# Shaping a minibinder for a PepSY domain-containing protein

The target was a PepSY domain-containing protein from Weeksellaceae.

Target sequence: MITKEQALENVKKYLEERKRNYIRIAKVDEIKLKENTKVPYPFSKYYEKEKNMYNVYYDVERGYDEIPYFVYIDAETGEVLFTMTEHGYAEDWED

Starting binder sequence: GDFSVFVRKSKRRLPDGSPEYRFFIQEDVNAVWLFSYKELEEYIKELEKSEDEDYRLLAKVLKVIMEYVRKNPRSPVRFPIDMDEIRRELQ

A model of the two together, with the target as the first chain:
Amino acid sequence: MITKEQALENVKKYLEERKRNYIRIAKVDEIKLKENTKVPYPFSKYYEKEKNMYNVYYDVERGYDEIPYFVYIDAETGEVLFTMTEHGYAEDWED
Amino acid sequence: GDFSVFVRKSKRRLPDGSPEYRFFIQEDVNAVWLFSYKELEEYIKELEKSEDEDYRLLAKVLKVIMEYVRKNPRSPVRFPIDMDEIRRELQ
């Protein structure tokens, strides 16, 4: 498995590549491992496959509120899988 | 499964001028729901009426968290909820 430090670095690179700004990002000690869990994102090539995933949140400012978005990373490969939000998956918002 | 409550700040104010907070309840990897104080109180009342004992326990935990945040307003903060651990502690 990749380390939590590597997972955080991969998320930062992913966010930078997509020009996603944030006001906060998870610290390493806030990163949690979810084991043997089905990927819920219907447009992922891994949809419904079990994976070990790290969860790294980042906070954005939207309107009046600070809002967490939750990035999930394949703990074995370091690939970002999807970003869960209260409005669905952030990957679906991209142009 | 596992739950977490994330508490975040709003620029909006309650009628008494105090800061308003938002509660994001994350259910495992599947979903996130956003609640105001009032919406969370209503959700807790619904959970208290559930036939499922786990939802009634969740209601108790959410109530404690909400009351704690009212007395100790802080953000950002996360409250993990491990239902198995909570059940064991109530023995």

All complexes described here were modelled, and the binding outcomes drawn from them are predictions, not measurements.

## The binder's loops

In our computational screen, tyrosine in place of binder Phe35 was predicted to leave binding about unchanged. The phenylalanine had no consistent partner, whereas tyrosine lay against target Asp65, Ile67 and Glu86 and hydrogen-bonded to the glutamate. The extra contacts brought no clear benefit, so the starting design remained the parent, the best design so far and the basis for the next variant.

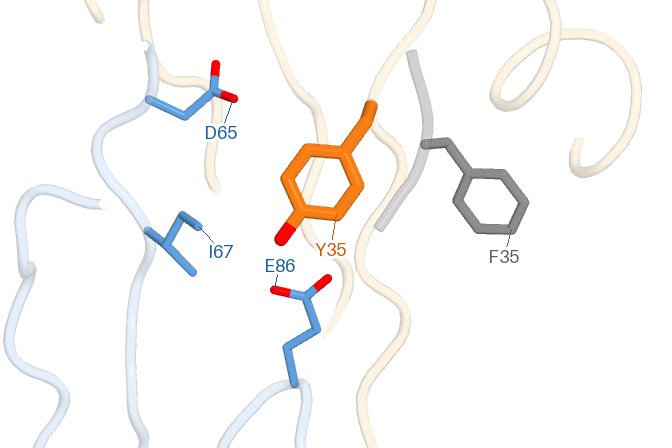
Tyrosine (new side chain, orange) in place of binder Phe35 (old side chain, gray), with target Asp65, Ile67 and Glu86 in blue. Here and below, any dashes link polar atoms that lie close in one sampled model; the description keeps to bonds found in a majority of the models.

The variant with arginine in place of binder Pro76 was expected to bind more tightly than the parent. Proline had rested against target Arg24, while the arginine found no lasting partner. Elsewhere, binder Phe6, Gln26 and Pro80 gained contacts with target Pro68, Asn55 and Tyr57, respectively, and binder Arg8 left target Glu66. The benefit may have been indirect, with a freer loop letting the binder settle differently. This variant became the parent.

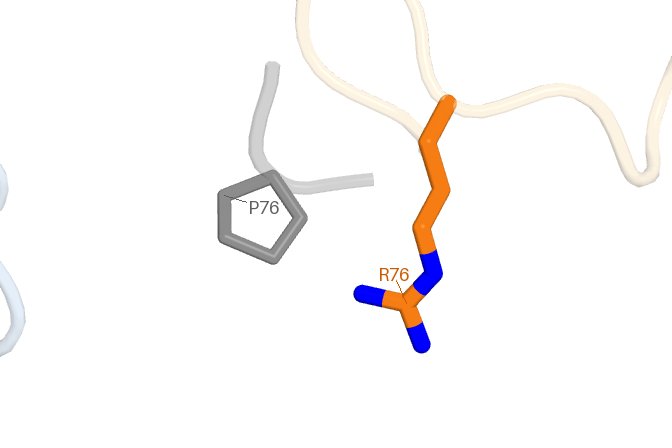
Arginine in place of binder Pro76, with the old binder laid onto the new pose.

Tyrosine in place of binder Arg78 left the predicted hold on the target looser. Arginine had made no persistent contact, and tyrosine only grazed target Glu30 and Lys32. Meanwhile, binder Phe6 and Trp33 lost contacts with target Pro68, and binder Phe35 came away from target Ile67. Those losses may have mattered more than anything at position 78.

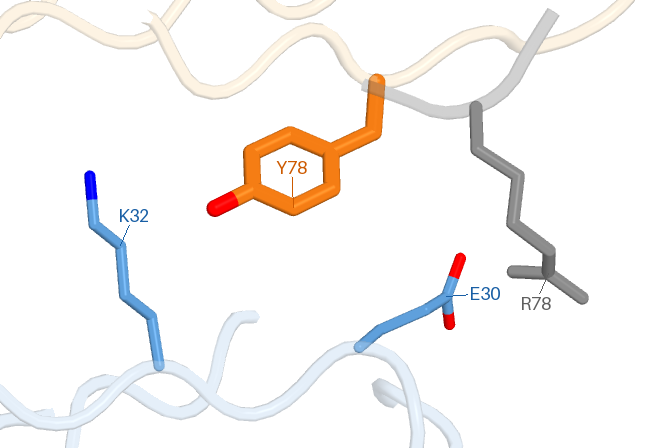
Tyrosine in place of binder Arg78 near target Glu30 and Lys32, with the old binder laid onto the new pose.

Aspartate in place of binder Val29 was predicted to weaken binding. Valine had nestled among target Thr37, Pro40, Tyr72 and Phe82, and aspartate kept only Thr37. This largely nonpolar patch probably offered little to a charged group that prefers water. A new salt bridge from binder Asp28 to target Lys34 did not make up the difference.

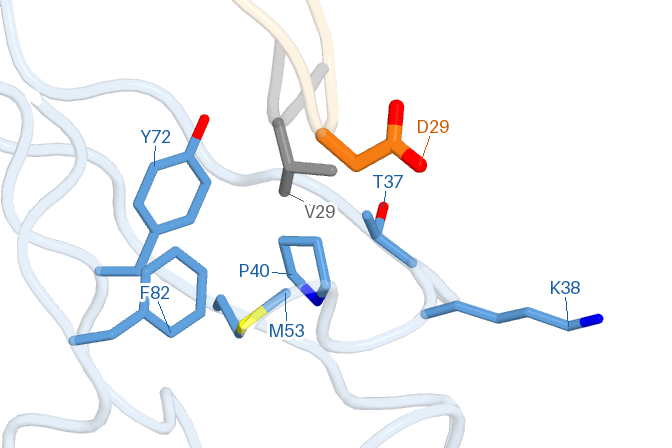
Aspartate in place of binder Val29, with target Thr37, Pro40, Tyr72 and Phe82.

## The strands facing target Pro68 and Phe70

With leucine in place of binder Gln26 and tyrosine in place of Phe35, the next variant was expected to bind more tightly than the parent. On the binder's second strand, leucine gave up glutamine's hydrogen bonds to target Asn55 and Tyr72 but stayed against target Phe70, a natural partner for a nonpolar side chain. Binder Tyr35 kept the phenylalanine's contact with target Ile67 and added packing and a hydrogen bond with target Glu86.

Tyrosine alone had made little difference, which hinted at a role for leucine, but that comparison used an earlier parent and the pair may have worked together. Both substitutions joined Arg76 in the new parent.

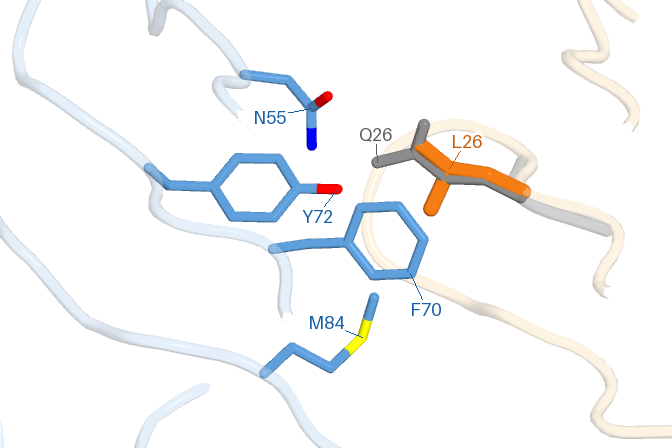
Leucine in place of binder Gln26, with target Asn55, Phe70, Tyr72 and Met84.

Tyrosine in place of Ala31, on the binder's third strand, loosened the modelled grip. Alanine had only brushed target Phe70 and Met84. Tyrosine pressed against both, reached target Thr85 and Glu86, and hydrogen-bonded to the backbone of target Pro68. However, binder Trp33 lost its contact with target Phe70, suggesting that the new ring competed with a neighbour that was already well placed.

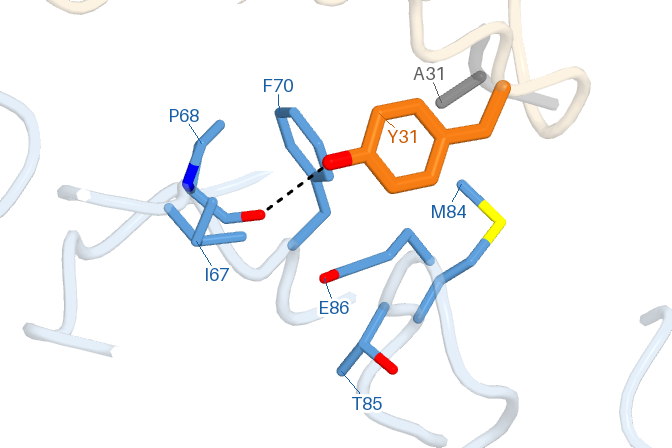
Tyrosine in place of binder Ala31, with target Pro68, Phe70, Met84, Thr85 and Glu86.

Our screen predicted that leucine in place of binder Phe24 would weaken binding greatly. From the second strand, phenylalanine had covered target Ile67 and Pro68. Leucine met target Phe70 instead, and binder Trp33 again lost that partner. Being hydrophobic was apparently not enough here, and the breadth and reach of the aromatic ring seemed to matter.

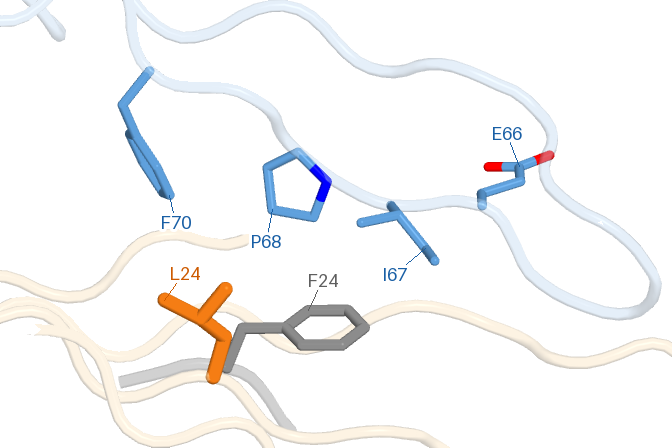
Leucine in place of binder Phe24, with target Glu66, Ile67, Pro68 and Phe70.

A variant with glutamate in place of binder Arg22 and tyrosine in place of Ala31 was expected to bind far more weakly than the parent. Arg22, on the second strand, had formed a salt bridge with target Asp65, so glutamate would have set one negative charge against another. The complex could not be modelled reliably, however, and Tyr31 had been unfavorable alone, so the loss could not be assigned wholly to the charge reversal.

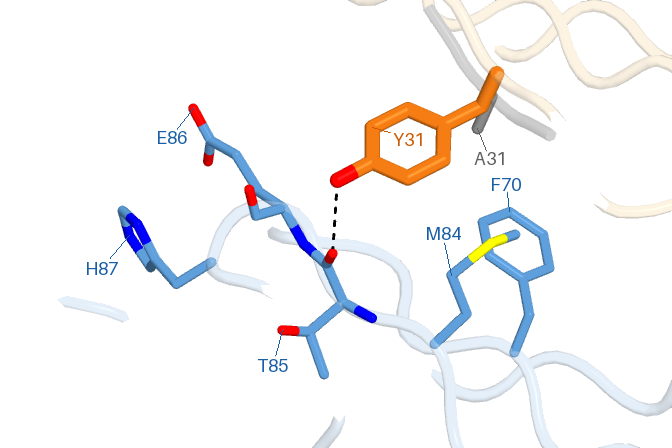
Tyrosine in place of binder Ala31, with target Phe70, Met84, Thr85, Glu86 and His87.

Proline in place of binder Leu26, together with tyrosine in place of Trp33, left the predicted hold much looser. Leucine had touched target Phe70, and tryptophan had spread across target Pro68, Phe70, Thr85 and Glu86. The variant's placement was too uncertain to reveal new contacts. Proline lacks a backbone amide hydrogen and may have disrupted the strand, while tyrosine offered a smaller ring system. Either or both could have been responsible.

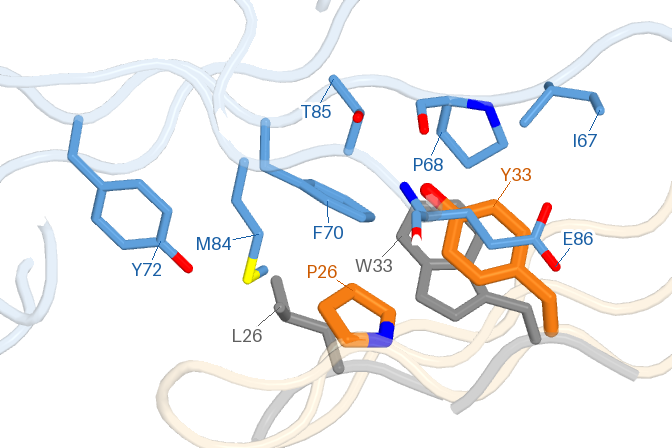
Proline in place of binder Leu26 and tyrosine in place of Trp33, laid onto the earlier pose near target Pro68, Phe70, Thr85 and Glu86.

## Around target Tyr72, Asp59 and Asp65

Glycine in place of binder Val29 was predicted to weaken binding sharply. Valine's packing against target Thr37, Pro40 and Tyr72 dwindled to glancing contact, and neighbouring binder Asp28 lost its backbone hydrogen bond to target Tyr72. Glycine may also have made the loop floppier. Together with the aspartate result, this suggested that the patch needed a nonpolar side chain to fill it.

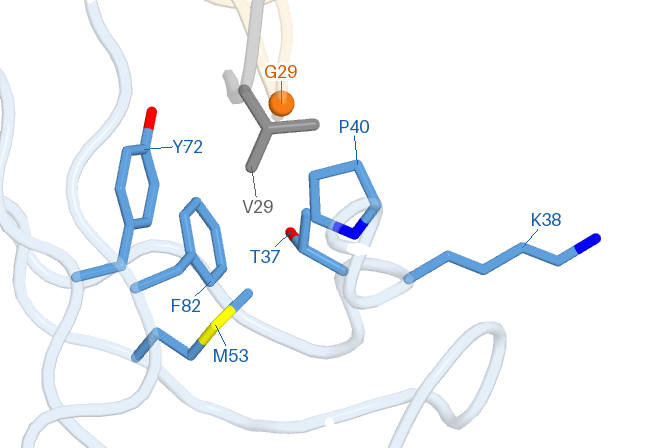
Glycine in place of binder Val29, with target Thr37, Pro40, Tyr72 and Phe82.

The variant with tyrosine in place of Arg8, on the binder's first strand, was expected to bind about as tightly as the parent. Arginine had formed a salt bridge with target Asp59 but sat near the positive charge of target Arg24. Tyrosine hydrogen-bonded to the same aspartate and leaned on target Glu66 and Pro68. It looked like an even trade, and the parent was kept.

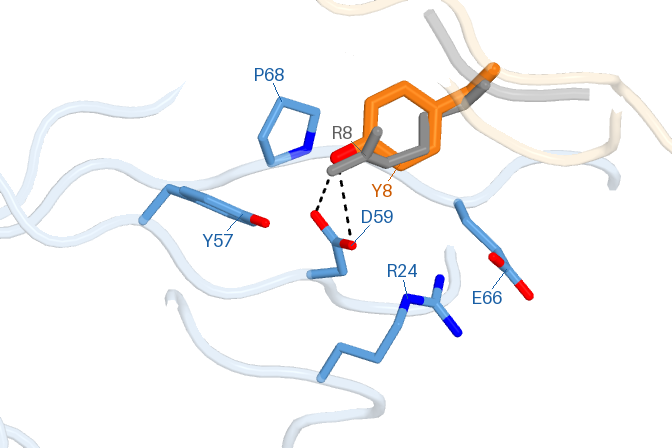
Tyrosine in place of binder Arg8, with target Arg24, Asp59, Glu66 and Pro68.

Leucine in place of binder Arg22 left the computed grip far looser. Arginine had both lain against target Asp65 and paired with its charge, and leucine could supply neither a charge nor a side-chain hydrogen bond. No trustworthy arrangement of the complex emerged, but this single substitution pointed to the importance of the arginine itself.

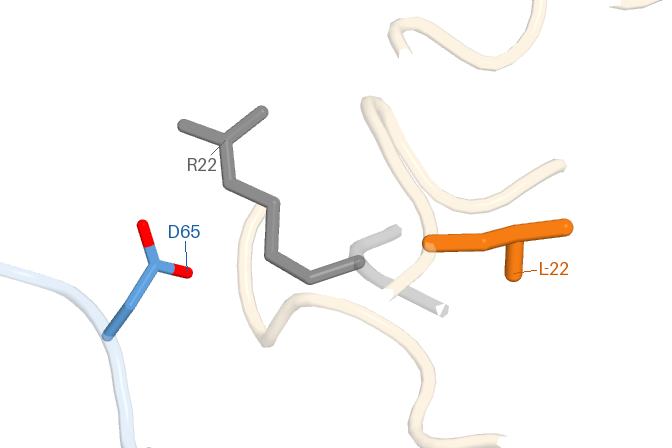
Leucine in place of binder Arg22, with target Asp65.

In the screen, phenylalanine in place of binder Arg12 plus isoleucine in place of Asp28 was predicted to weaken binding greatly. Both loop positions kept their contacts, residue 12 against target Tyr64 and residue 28 through a backbone hydrogen bond to target Tyr72. Isoleucine even added a contact with target Thr37. The contacts did not explain the loss, and neither substitution was tried alone.

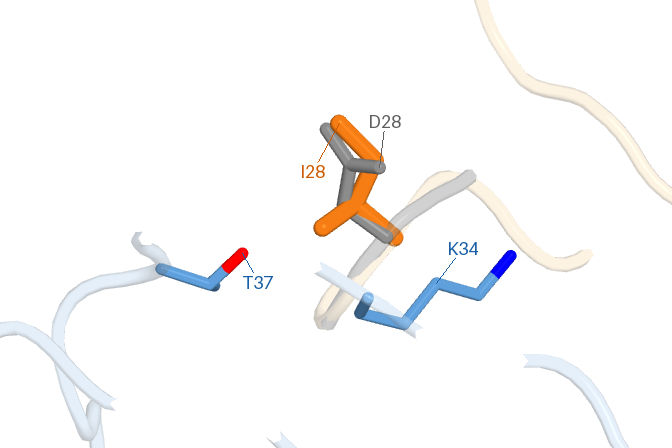
Isoleucine in place of binder Asp28, with target Lys34 and Thr37.

With phenylalanine in place of Arg22, the binder was expected to bind far more weakly than the parent. The salt bridge to target Asp65 was no longer possible, and the model could not place the binder with confidence. Aromatic bulk seemed no better than leucine at standing in for a positive charge.

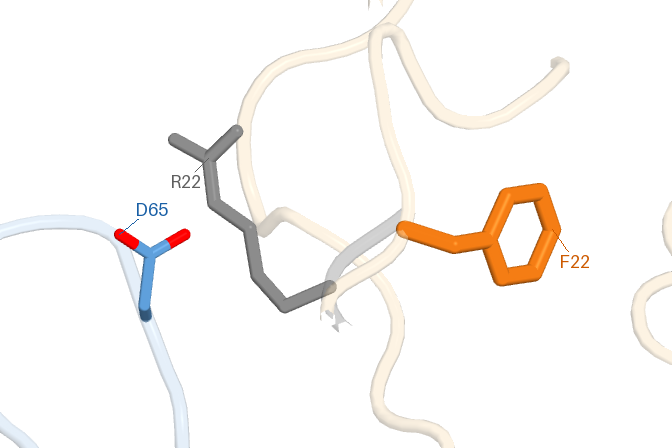
Phenylalanine in place of binder Arg22, with target Asp65.

Tyrosines in place of both binder Arg22 and Phe24 left the predicted hold much looser. Tyr22 replaced the salt bridge to target Asp65 with a hydrogen bond, while Tyr24 kept target Pro68 but lost Ile67. A nearby loop suffered too: binder Ser10 lost its hydrogen bonds to target Tyr64 and Asp65, and binder Lys11 its salt bridge to target Glu61. The outcome matched the other replacements of Arg22, although Tyr24 may have contributed.

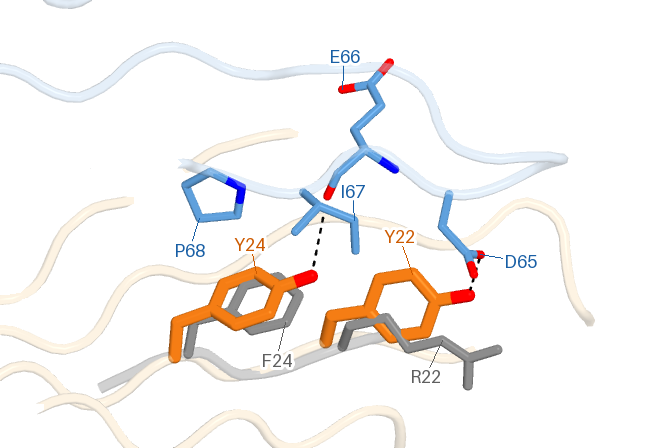
Tyrosines in place of binder Arg22 and Phe24, with target Asp65, Glu66, Ile67 and Pro68.

Lysine in place of binder Arg8 was predicted to leave binding essentially unchanged. Like arginine, it paired with target Asp59 while lying near target Arg24. All the side chains tried here could make a polar contact with that aspartate, which may explain the tolerance. The parent retained its arginine.

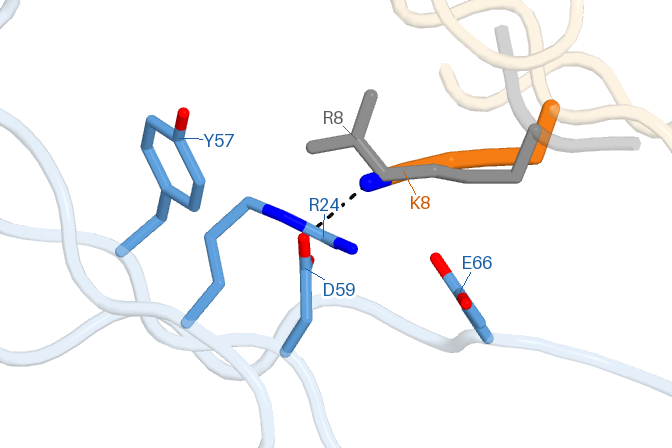
Lysine in place of binder Arg8, with target Arg24, Tyr57, Asp59 and Glu66.

## Beside target Met84

The variant with leucine in place of Asn30, on the binder's third strand, was expected to bind more weakly than the parent. Both side chains merely skimmed target Met84, and binder Ala31 gained packing against it, so the contacts gave no clear reason. Asparagine may have better suited the backbone as it emerged from the preceding loop.

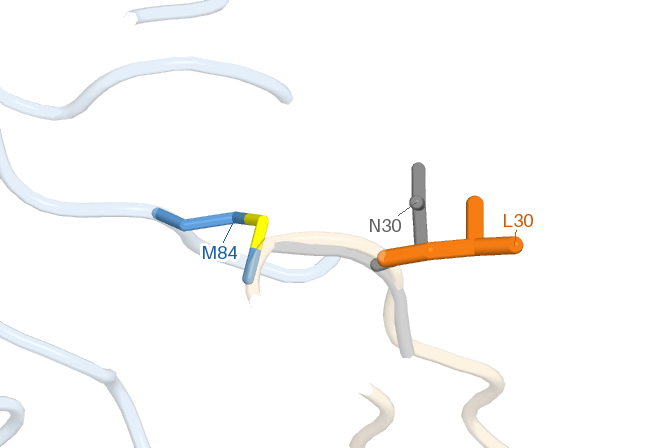
Leucine in place of binder Asn30, with target Met84.

## The interface as a whole

The best design carried leucine in place of Gln26, tyrosine in place of Phe35 and arginine in place of Pro76. It was predicted to bind far more tightly than the starting binder, and its interface was modelled with confidence.

Final binder sequence: GDFSVFVRKSKRRLPDGSPEYRFFILEDVNAVWLYSYKELEEYIKELEKSEDEDYRLLAKVLKVIMEYVRKNPRSRVRFPIDMDEIRRELQ

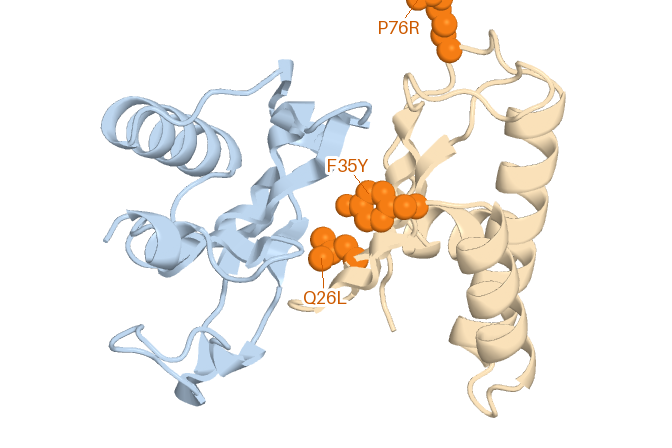
The final complex, with the target in pale blue, the binder in pale orange and the side chains that differ from the start as orange spheres.

The predictions favored a binder that covered the target's nonpolar surface with well-fitted side chains. That meant phenylalanine at binder position 24 over target Ile67 and Pro68, a compact hydrophobic residue such as valine at 29 against target Thr37, Pro40 and Tyr72, and probably a broad ring at 33 across target Pro68 and Phe70. Binder Leu26 and Tyr35 were favored as a pair, the first against target Phe70 and the second against target Ile67 and Glu86. Arginine was preferred to proline at binder position 76, apparently for indirect reasons.

Among the polar contacts, the clearest preference was for binder Arg22 opposite target Asp65, with binder Ser10, Lys11 and Arg12 engaging the target's Glu61 to Asp65 stretch nearby. Binder position 8 was more forgiving, accepting arginine, lysine or tyrosine beside target Asp59.

On the binder, the predictions argued against removing the positive charge at 22, trading the ring at 24 for leucine, or putting aspartate or glycine at 29. They also disfavored leucine at 30 and tyrosine at 31 or 78. Proline at 26 and hydrophobic replacements at 12 and 28 remained suspect, though they appeared only in paired substitutions. On this target, extra contacts alone did not promise tighter predicted binding, especially when they came at the expense of existing ones.